# Mutations in a minibinder against a clostridial monooxygenase

The target is an antibiotic biosynthesis monooxygenase from Clostridia.

Target sequence: MLWSYLNIMWLRGKYKLCYTVIKVHERNDVKMTNFYVTYTLKDKAARDAFYGEVKTCGVIEKSLAEDGCIRYAYYYPADSENQILLWEQWESRQAQKNHTKQPHFKKLGEIKAKYPMETEILIEDVQV

Starting binder, the first template: QNVGKFRLPFEPRTPEDVVDAGAYFFLENGLEDTAEEFERFVEERDLSKEEILRAALEMLAQR

Predicted starting complex, target first:
């Protein structure tokens, strides 16, 4: 923590190394990135229909097969009838960015276009 | 095309999280050109989390 403070105080740009002391900069490496995507649909029927299409379009299996995918799964909240959570876990931000370029990602987008929904996105980097 | 409403949680942690969440939303809704414009706009500037979110919402509203 002290080293991070000194680096910040010395920086001329916003995110640069301190070299007033000879040392290798220390950065916590990200070991895993979580994306928590909550969709809120019109009602329970819309939610269930959306998830039914997701289950049959192959996006779950194909996403799990991608390099760097640790988790790709859908969850119904216990106390909500019109929401569904997608929990994605990736070995890196770049692995998740590669996911957004895949045909099955585009297929999911086509399915979502059939349903009015609100989308909330929470991202969490996990360090070890 | 039903783009829907985009929302971030109460306290996004970093500017990068706002960029990546916004880009994810645009790409997921088939707005690839918007996602590229958004990422380039942010990369060319030194923006706060709040400024990045505003840019995403403004670009979405132009659709």
């Amino acid at each position: 923590m002290l080293w991070s403070y000194l680096n910040i105080m010395w920086l001329r740009g916003k995110y640069k190394l301190c070299y007033t002391v000879i040392k290798v900069h220390e950065r916590n490496d990200v070991k895993m990135t979580n994306f928590y995507v909550t969709y809120t649909l019109k009602d329970k029927a819309a939610r269930d229909a959306f998830y039914g299409e997701v289950k049959t379009c192959g996006v779950i299996e194909k996403s799990l097969a991608e390099d760097g995918c640790i988790r790709y799964a859908y969850y119904y909240p216990a106390d909500s009838e019109n929401q569904i959570l997608l929990w994605e876990q990736w070995e890196s931000r770049q692995a998740q960015k590669n996911h957004t370029k895949q045909p099955h990602f585009k297929k999911l987008g086509e399915i979502k276009a059939k349903y009015p929904m609100e989308t909330e996105i929470l991202i969490e980097d996990v360090q070890v | 095309q039903n783009v829907g409403k985009f929302r971030l949680p109460f306290e996004p942690r970093t500017p990068e999280d706002v960029v990546d969440a916004g880009a994810y939303f645009f790409l997921e809704n088939g707005l690839e050109d918007t996602a590229e414009e958004f990422e380039r706009f942010v990369e060319e500037r030194d923006l706060s989390k709040e400024e990045i979110l505003r840019a995403a919402l403004e670009m979405l509203a132009q659709r």

All structures and binding effects described here are computed rather than measured.

## Asp20→Pro and Glu28→Asp

Once Asp20→Pro and Glu28→Asp are made, the binder is predicted to bind far more loosely. In the template's first helix, Asp20 forms salt bridges with target Arg93 and Lys97, while Glu28 reaches target Tyr39, Phe105 and Lys112. The mutant cannot be placed reliably. Proline probably disrupts the helix, although the two effects are not separated.

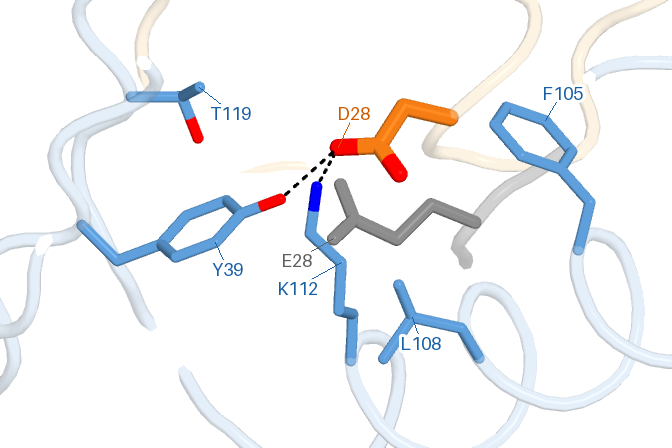
Glu28→Asp, with the old side chain gray, the new one orange, and target residues including Tyr39, Phe105 and Lys112 blue. Here and below, any dashes link polar atoms that lie close in one sampled model; the text goes by what most predictions agree on, which may be fewer bonds.

## Arg13→Gln and Leu27→Ala

Built from the template, the Arg13→Gln, Leu27→Ala mutant is the stronger predicted binder. Loop residue 13, previously without steady contact, now grazes target residues 121–123. Helical Ala27 keeps leucine's contact with target Phe105 but not Thr100. Elsewhere, binder Glu11 gains target Leu122 and binder Glu39 pairs with target Lys97, perhaps outweighing contacts lost by binder Arg7 and Tyr24. Both mutations enter the template.

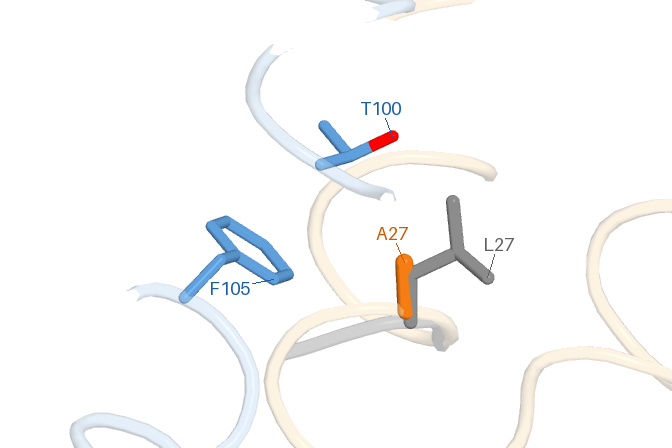
Leu27→Ala beside target Thr100 and Phe105.

## Asn2→Lys

Asn2→Lys makes predicted binding weaker. The loop asparagine brushes target Ala113 and Pro116, whereas lysine finds no steady partner. The binder shifts and loses packing against target Glu118 and Leu122, which may explain the decline.

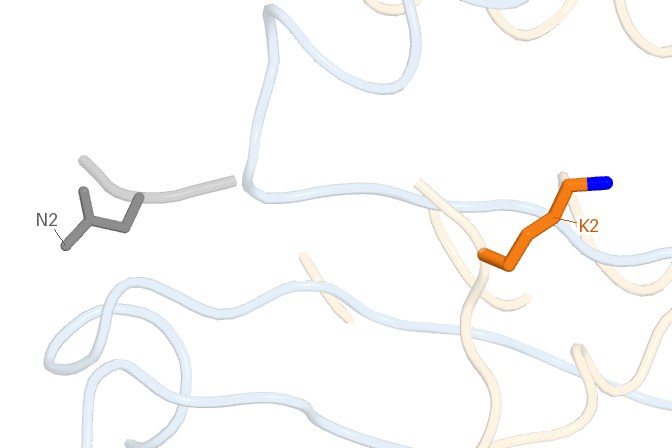
Asn2→Lys, with the old binder superimposed on the new pose.

## Leu8→Ala and Pro12→Gly

When Leu8→Ala and Pro12→Gly are introduced, predicted binding improves. Residue 8 still only skims target Ile121, and residue 12 remains without steady contact. However, binder Arg7 regains a backbone hydrogen bond to Ile121, and binder Gln13 replaces Glu11 against target Leu122, although binder Asp20 loses target Lys97. A less bulky, more flexible loop may settle better along the target strand. Both mutations are retained.

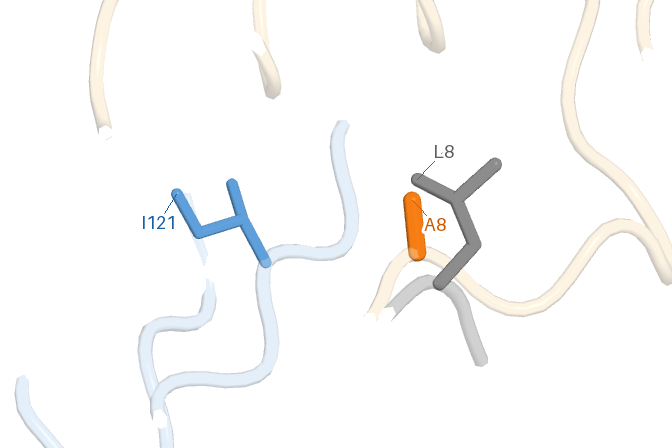
Leu8→Ala beside target Ile121.

## Asp17→Leu and Tyr24→His

As a variant of the template, the Asp17→Leu, Tyr24→His mutant is a far weaker predicted binder. In the first helix, Leu17 keeps target Ile123 but cannot reproduce aspartate's salt bridge to target Arg93. His24 hydrogen-bonds to target Gln96 but loses tyrosine's contacts with target Val37 and Glu88. Either mutation could be responsible.

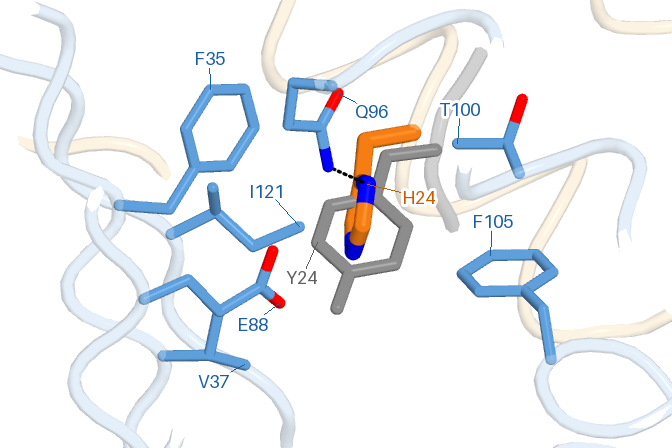
Tyr24→His among target residues including Val37, Glu88 and Gln96.

## Gln13→Phe and Tyr24→Met

Once Gln13→Phe and Tyr24→Met are made, the modelled interaction is severely undermined, and no reliable pose emerges. Phenylalanine cannot supply glutamine's hydrogen bond to the backbone of target Ile123. Methionine lacks both the ring that lies against target Phe35, Val37, Phe105 and Ile121 and the hydroxyl that bonds to target Glu88.

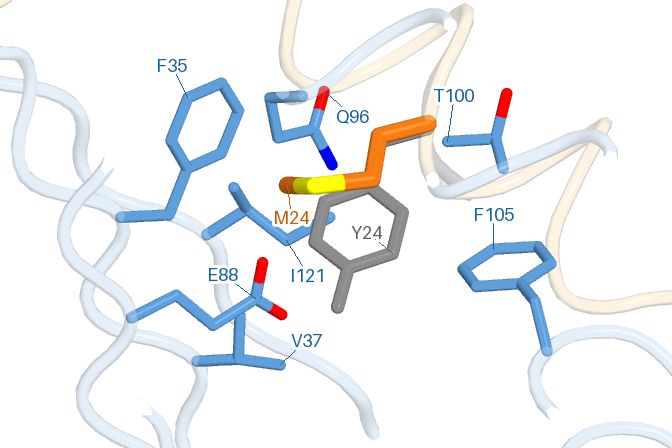
Tyr24→Met, superimposed on the earlier pose, near target Phe35, Glu88 and Phe105.

## Tyr24→Trp

With Tyr24→Trp in place, the binder is expected to bind far more loosely. Tryptophan retains the hydrophobic partners but loses the packing and hydrogen bond with target Glu88. This single mutation suggests that aromatic bulk is insufficient and that the pocket favors tyrosine's shape and hydroxyl.

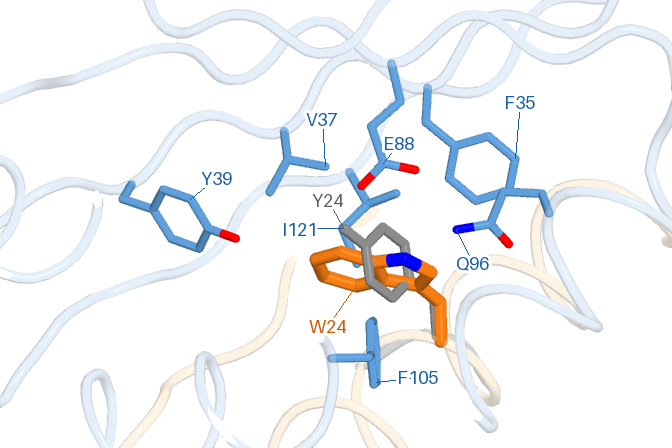
Tyr24→Trp among target residues including Phe35, Val37, Glu88 and Phe105.

## Asp17→Tyr

The Asp17→Tyr mutant, built from the template, is by far the weaker predicted binder. Tyrosine keeps target Ile123 and adds a hydrogen bond to target Asp125, but gives up the salt bridge to target Arg93. As with Leu17, losing that charge pair appears costly.

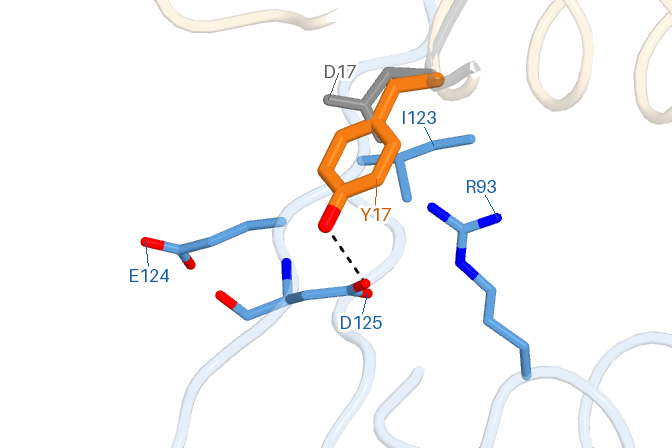
Asp17→Tyr near target Arg93, Ile123 and Asp125, with the old binder superimposed on the new pose.

## Ala8→Ser and Asn29→Val

Ala8→Ser and Asn29→Val make predicted binding essentially no different. Serine turns a glancing contact with target Ile121 into a hydrogen bond to its backbone, while valine, in the first helix, loses asparagine's bond to target Lys112. The effects may cancel, or both may be small. The template stays unchanged.

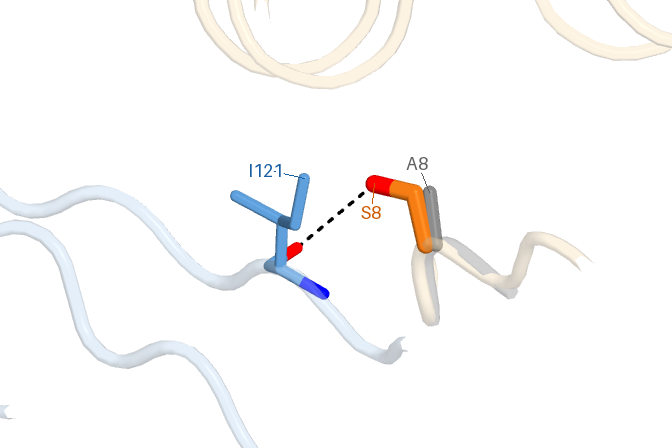
Ala8→Ser beside target Ile121.

## Lys5→Pro and Ala8→His

When Lys5→Pro and Ala8→His are introduced, predicted binding declines sharply. In the binder's strand, Lys5 makes backbone hydrogen bonds with target Met117 and Thr119. Proline, which has no amide hydrogen, loses the first, and binder Arg7 loses its bond to target Ile121. His8, like alanine, merely grazes Ile121, so damaged strand pairing is a plausible cause.

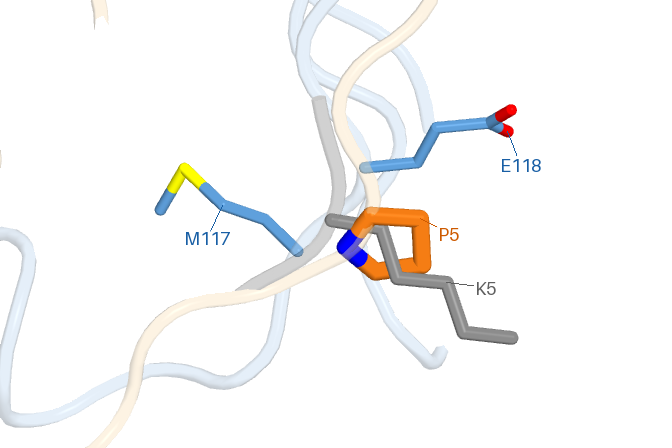
Lys5→Pro beside target Met117 and Glu118.

## Asp20→Glu and Glu28→Lys

Relative to the template, the Asp20→Glu, Glu28→Lys mutant is a much weaker predicted binder. The longer Glu20 moves the salt bridge from target Arg93 to Lys97. Lys28 loses the hydrogen bond to target Tyr39 and lies against target Phe105, Leu108 and Lys112. Repulsion from Lys112 and the displaced bridge may both contribute.

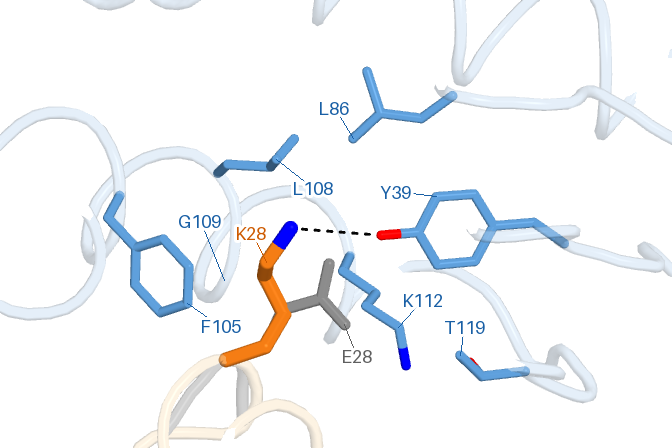
Glu28→Lys near target Tyr39, Phe105, Leu108 and Lys112.

## Lys5→Asn and Glu32→Tyr

Once Lys5→Asn and Glu32→Tyr are made, the predicted interaction is largely preserved. Asn5 keeps lysine's backbone bonds and its packing against target Glu118, suggesting that the backbone matters most here. In the second helix, Tyr32 trades a faint contact with target Lys106 for a hydrogen bond to the backbone of target Thr100. Neither mutation is retained.

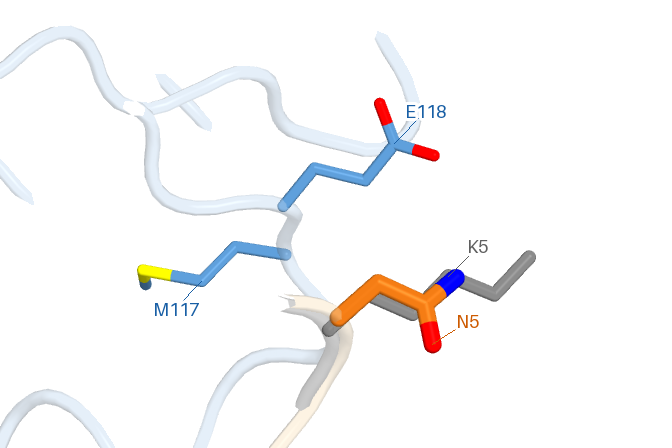
Lys5→Asn beside target Met117 and Glu118.

## Val19→Ala

With Val19→Ala in place, the binder is predicted to bind more tightly. Neither side chain at this first-helix position steadily touches the target, so contacts do not explain the gain. Ala19 joins the template.

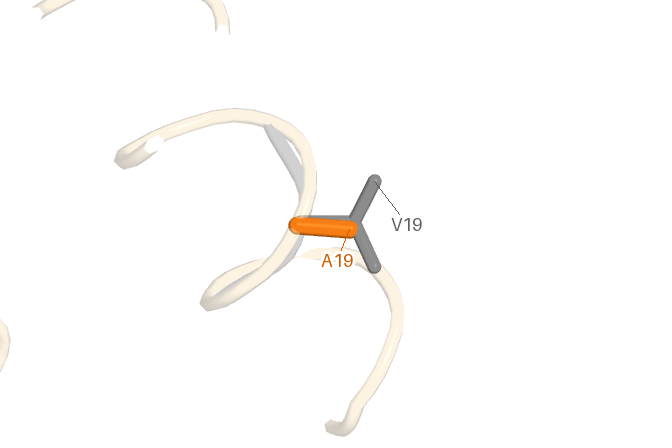
Val19→Ala, with no target residue close enough to draw.

## Arg7→Tyr and Ala27→His

Built from the template, the Arg7→Tyr, Ala27→His mutant is the far weaker predicted binder. Tyr7 preserves strand pairing but loses arginine's salt bridges to target Glu118 and Glu120. His27 reaches target Thr100 as well as Phe105, as leucine did. Other binder residues lose contacts with target Arg93, Lys97 and Leu122. Lost charge and added bulk are both possible causes.

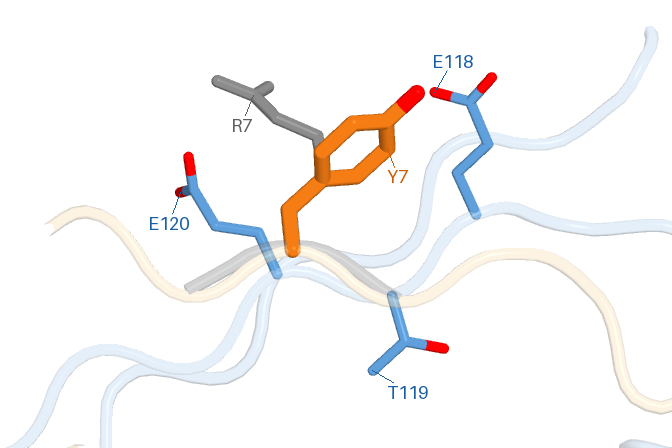
Arg7→Tyr beside target Glu118, Thr119 and Glu120.

## Phe10→Leu

Phe10→Leu makes computed binding stronger. This loop position has no steady target contact before or after, so any effect is presumably indirect. Leu10 is carried forward.

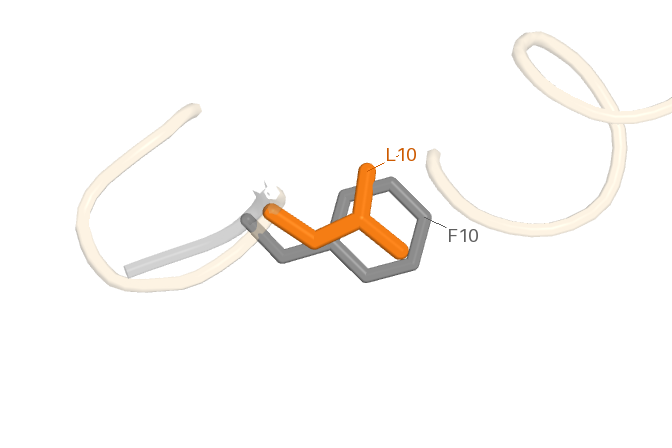
Phe10→Leu, with the old binder superimposed on the new pose.

## Asn2→Gln and Ala8→Phe

When Asn2→Gln and Ala8→Phe are introduced, predicted binding declines steeply. Both loop residues turn light contacts into packing, Gln2 against target Pro116 and Phe8 against target Ile121. These contacts do not explain the decline, and closer packing evidently need not help.

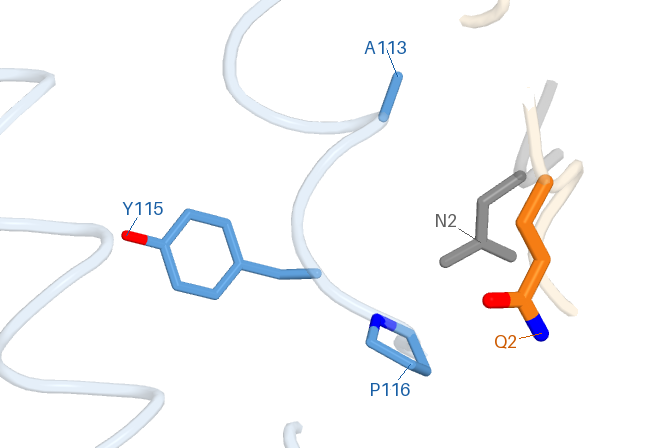
Asn2→Gln near target Ala113, Tyr115 and Pro116.

## Glu28→Ala

As a variant of the template, Glu28→Ala is predicted to bind about equally well. Alanine keeps target Phe105 but loses the hydrogen bond to target Tyr39 and the salt bridge to target Lys112. These bonds appear dispensable, though a new bridge between binder Glu32 and target Lys106 may compensate. The template keeps Glu28.

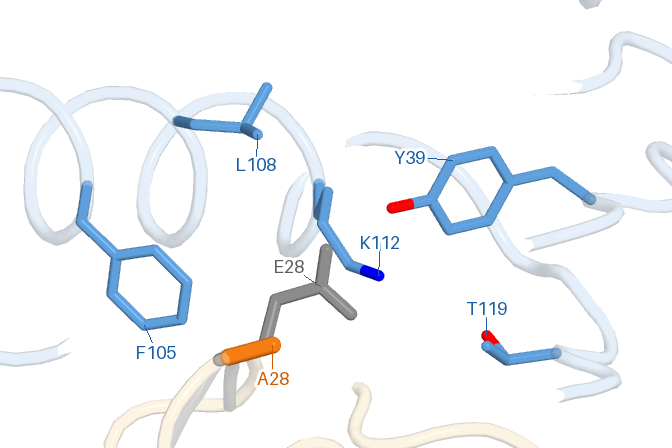
Glu28→Ala near target Tyr39, Phe105 and Lys112.

## Asn2→Ile and Arg7→Tyr

Once Asn2→Ile and Arg7→Tyr are made, the predicted interaction is undermined. Ile2 loses the light contacts around target Pro116, and Tyr7 again keeps its backbone bonds while forfeiting the bridges to target Glu118 and Glu120. This is consistent with a preference for positive charge at position 7, although Tyr7 is never tested alone.

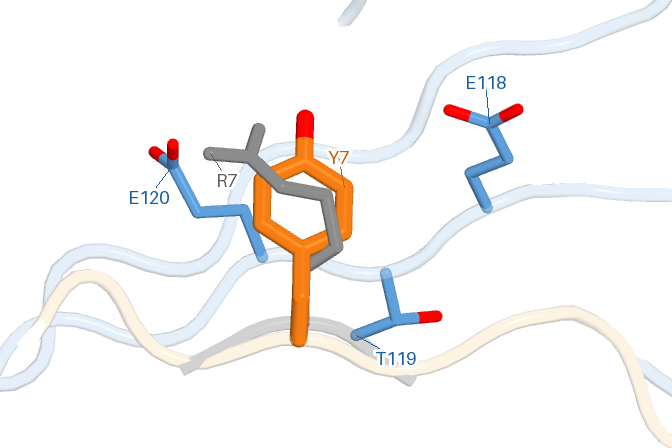
Arg7→Tyr alongside target Glu118, Thr119 and Glu120.

## What the predictions favor

The best design combines Leu8→Ala, Phe10→Leu, Pro12→Gly, Arg13→Gln, Val19→Ala and Leu27→Ala. It is predicted to bind far better than the starting binder, with a confidently modelled interface.

Final sequence: QNVGKFRAPLEGQTPEDVADAGAYFFAENGLEDTAEEFERFVEERDLSKEEILRAALEMLAQR

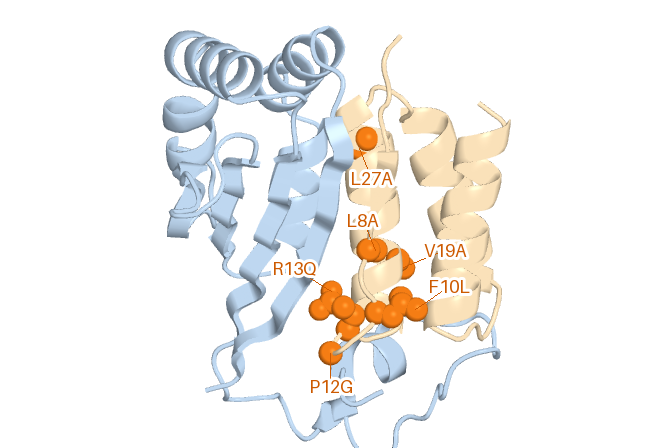
The final complex, with the target pale blue, the binder pale orange and the mutated side chains as orange spheres.

The predictions favor a binder strand whose residues 5 and 7 pair with the backbone of target Met117, Thr119 and Ile121. Position 5 appears to accept lysine or asparagine, while Arg7 complements target Glu118 and Glu120. On the binder's first helix, the clearest preferences are Tyr24, which occupies a hydrophobic pocket and bonds to target Glu88, and Asp17, which pairs with target Arg93. Binder Asp20 adds bridges to target Arg93 and Lys97, whereas position 28 tolerates alanine.

Around this core, the favored binder keeps Asn2 and has small residues at 8, 12, 19 and 27, leucine at 10 and glutamine at 13. Single mutants argue against replacing Asp17 or Tyr24 and against lysine at 2. Double mutants argue, less conclusively, against proline in the strand or first helix, aromatic residues at 7 or 8, and a positive charge at 28 facing target Lys112.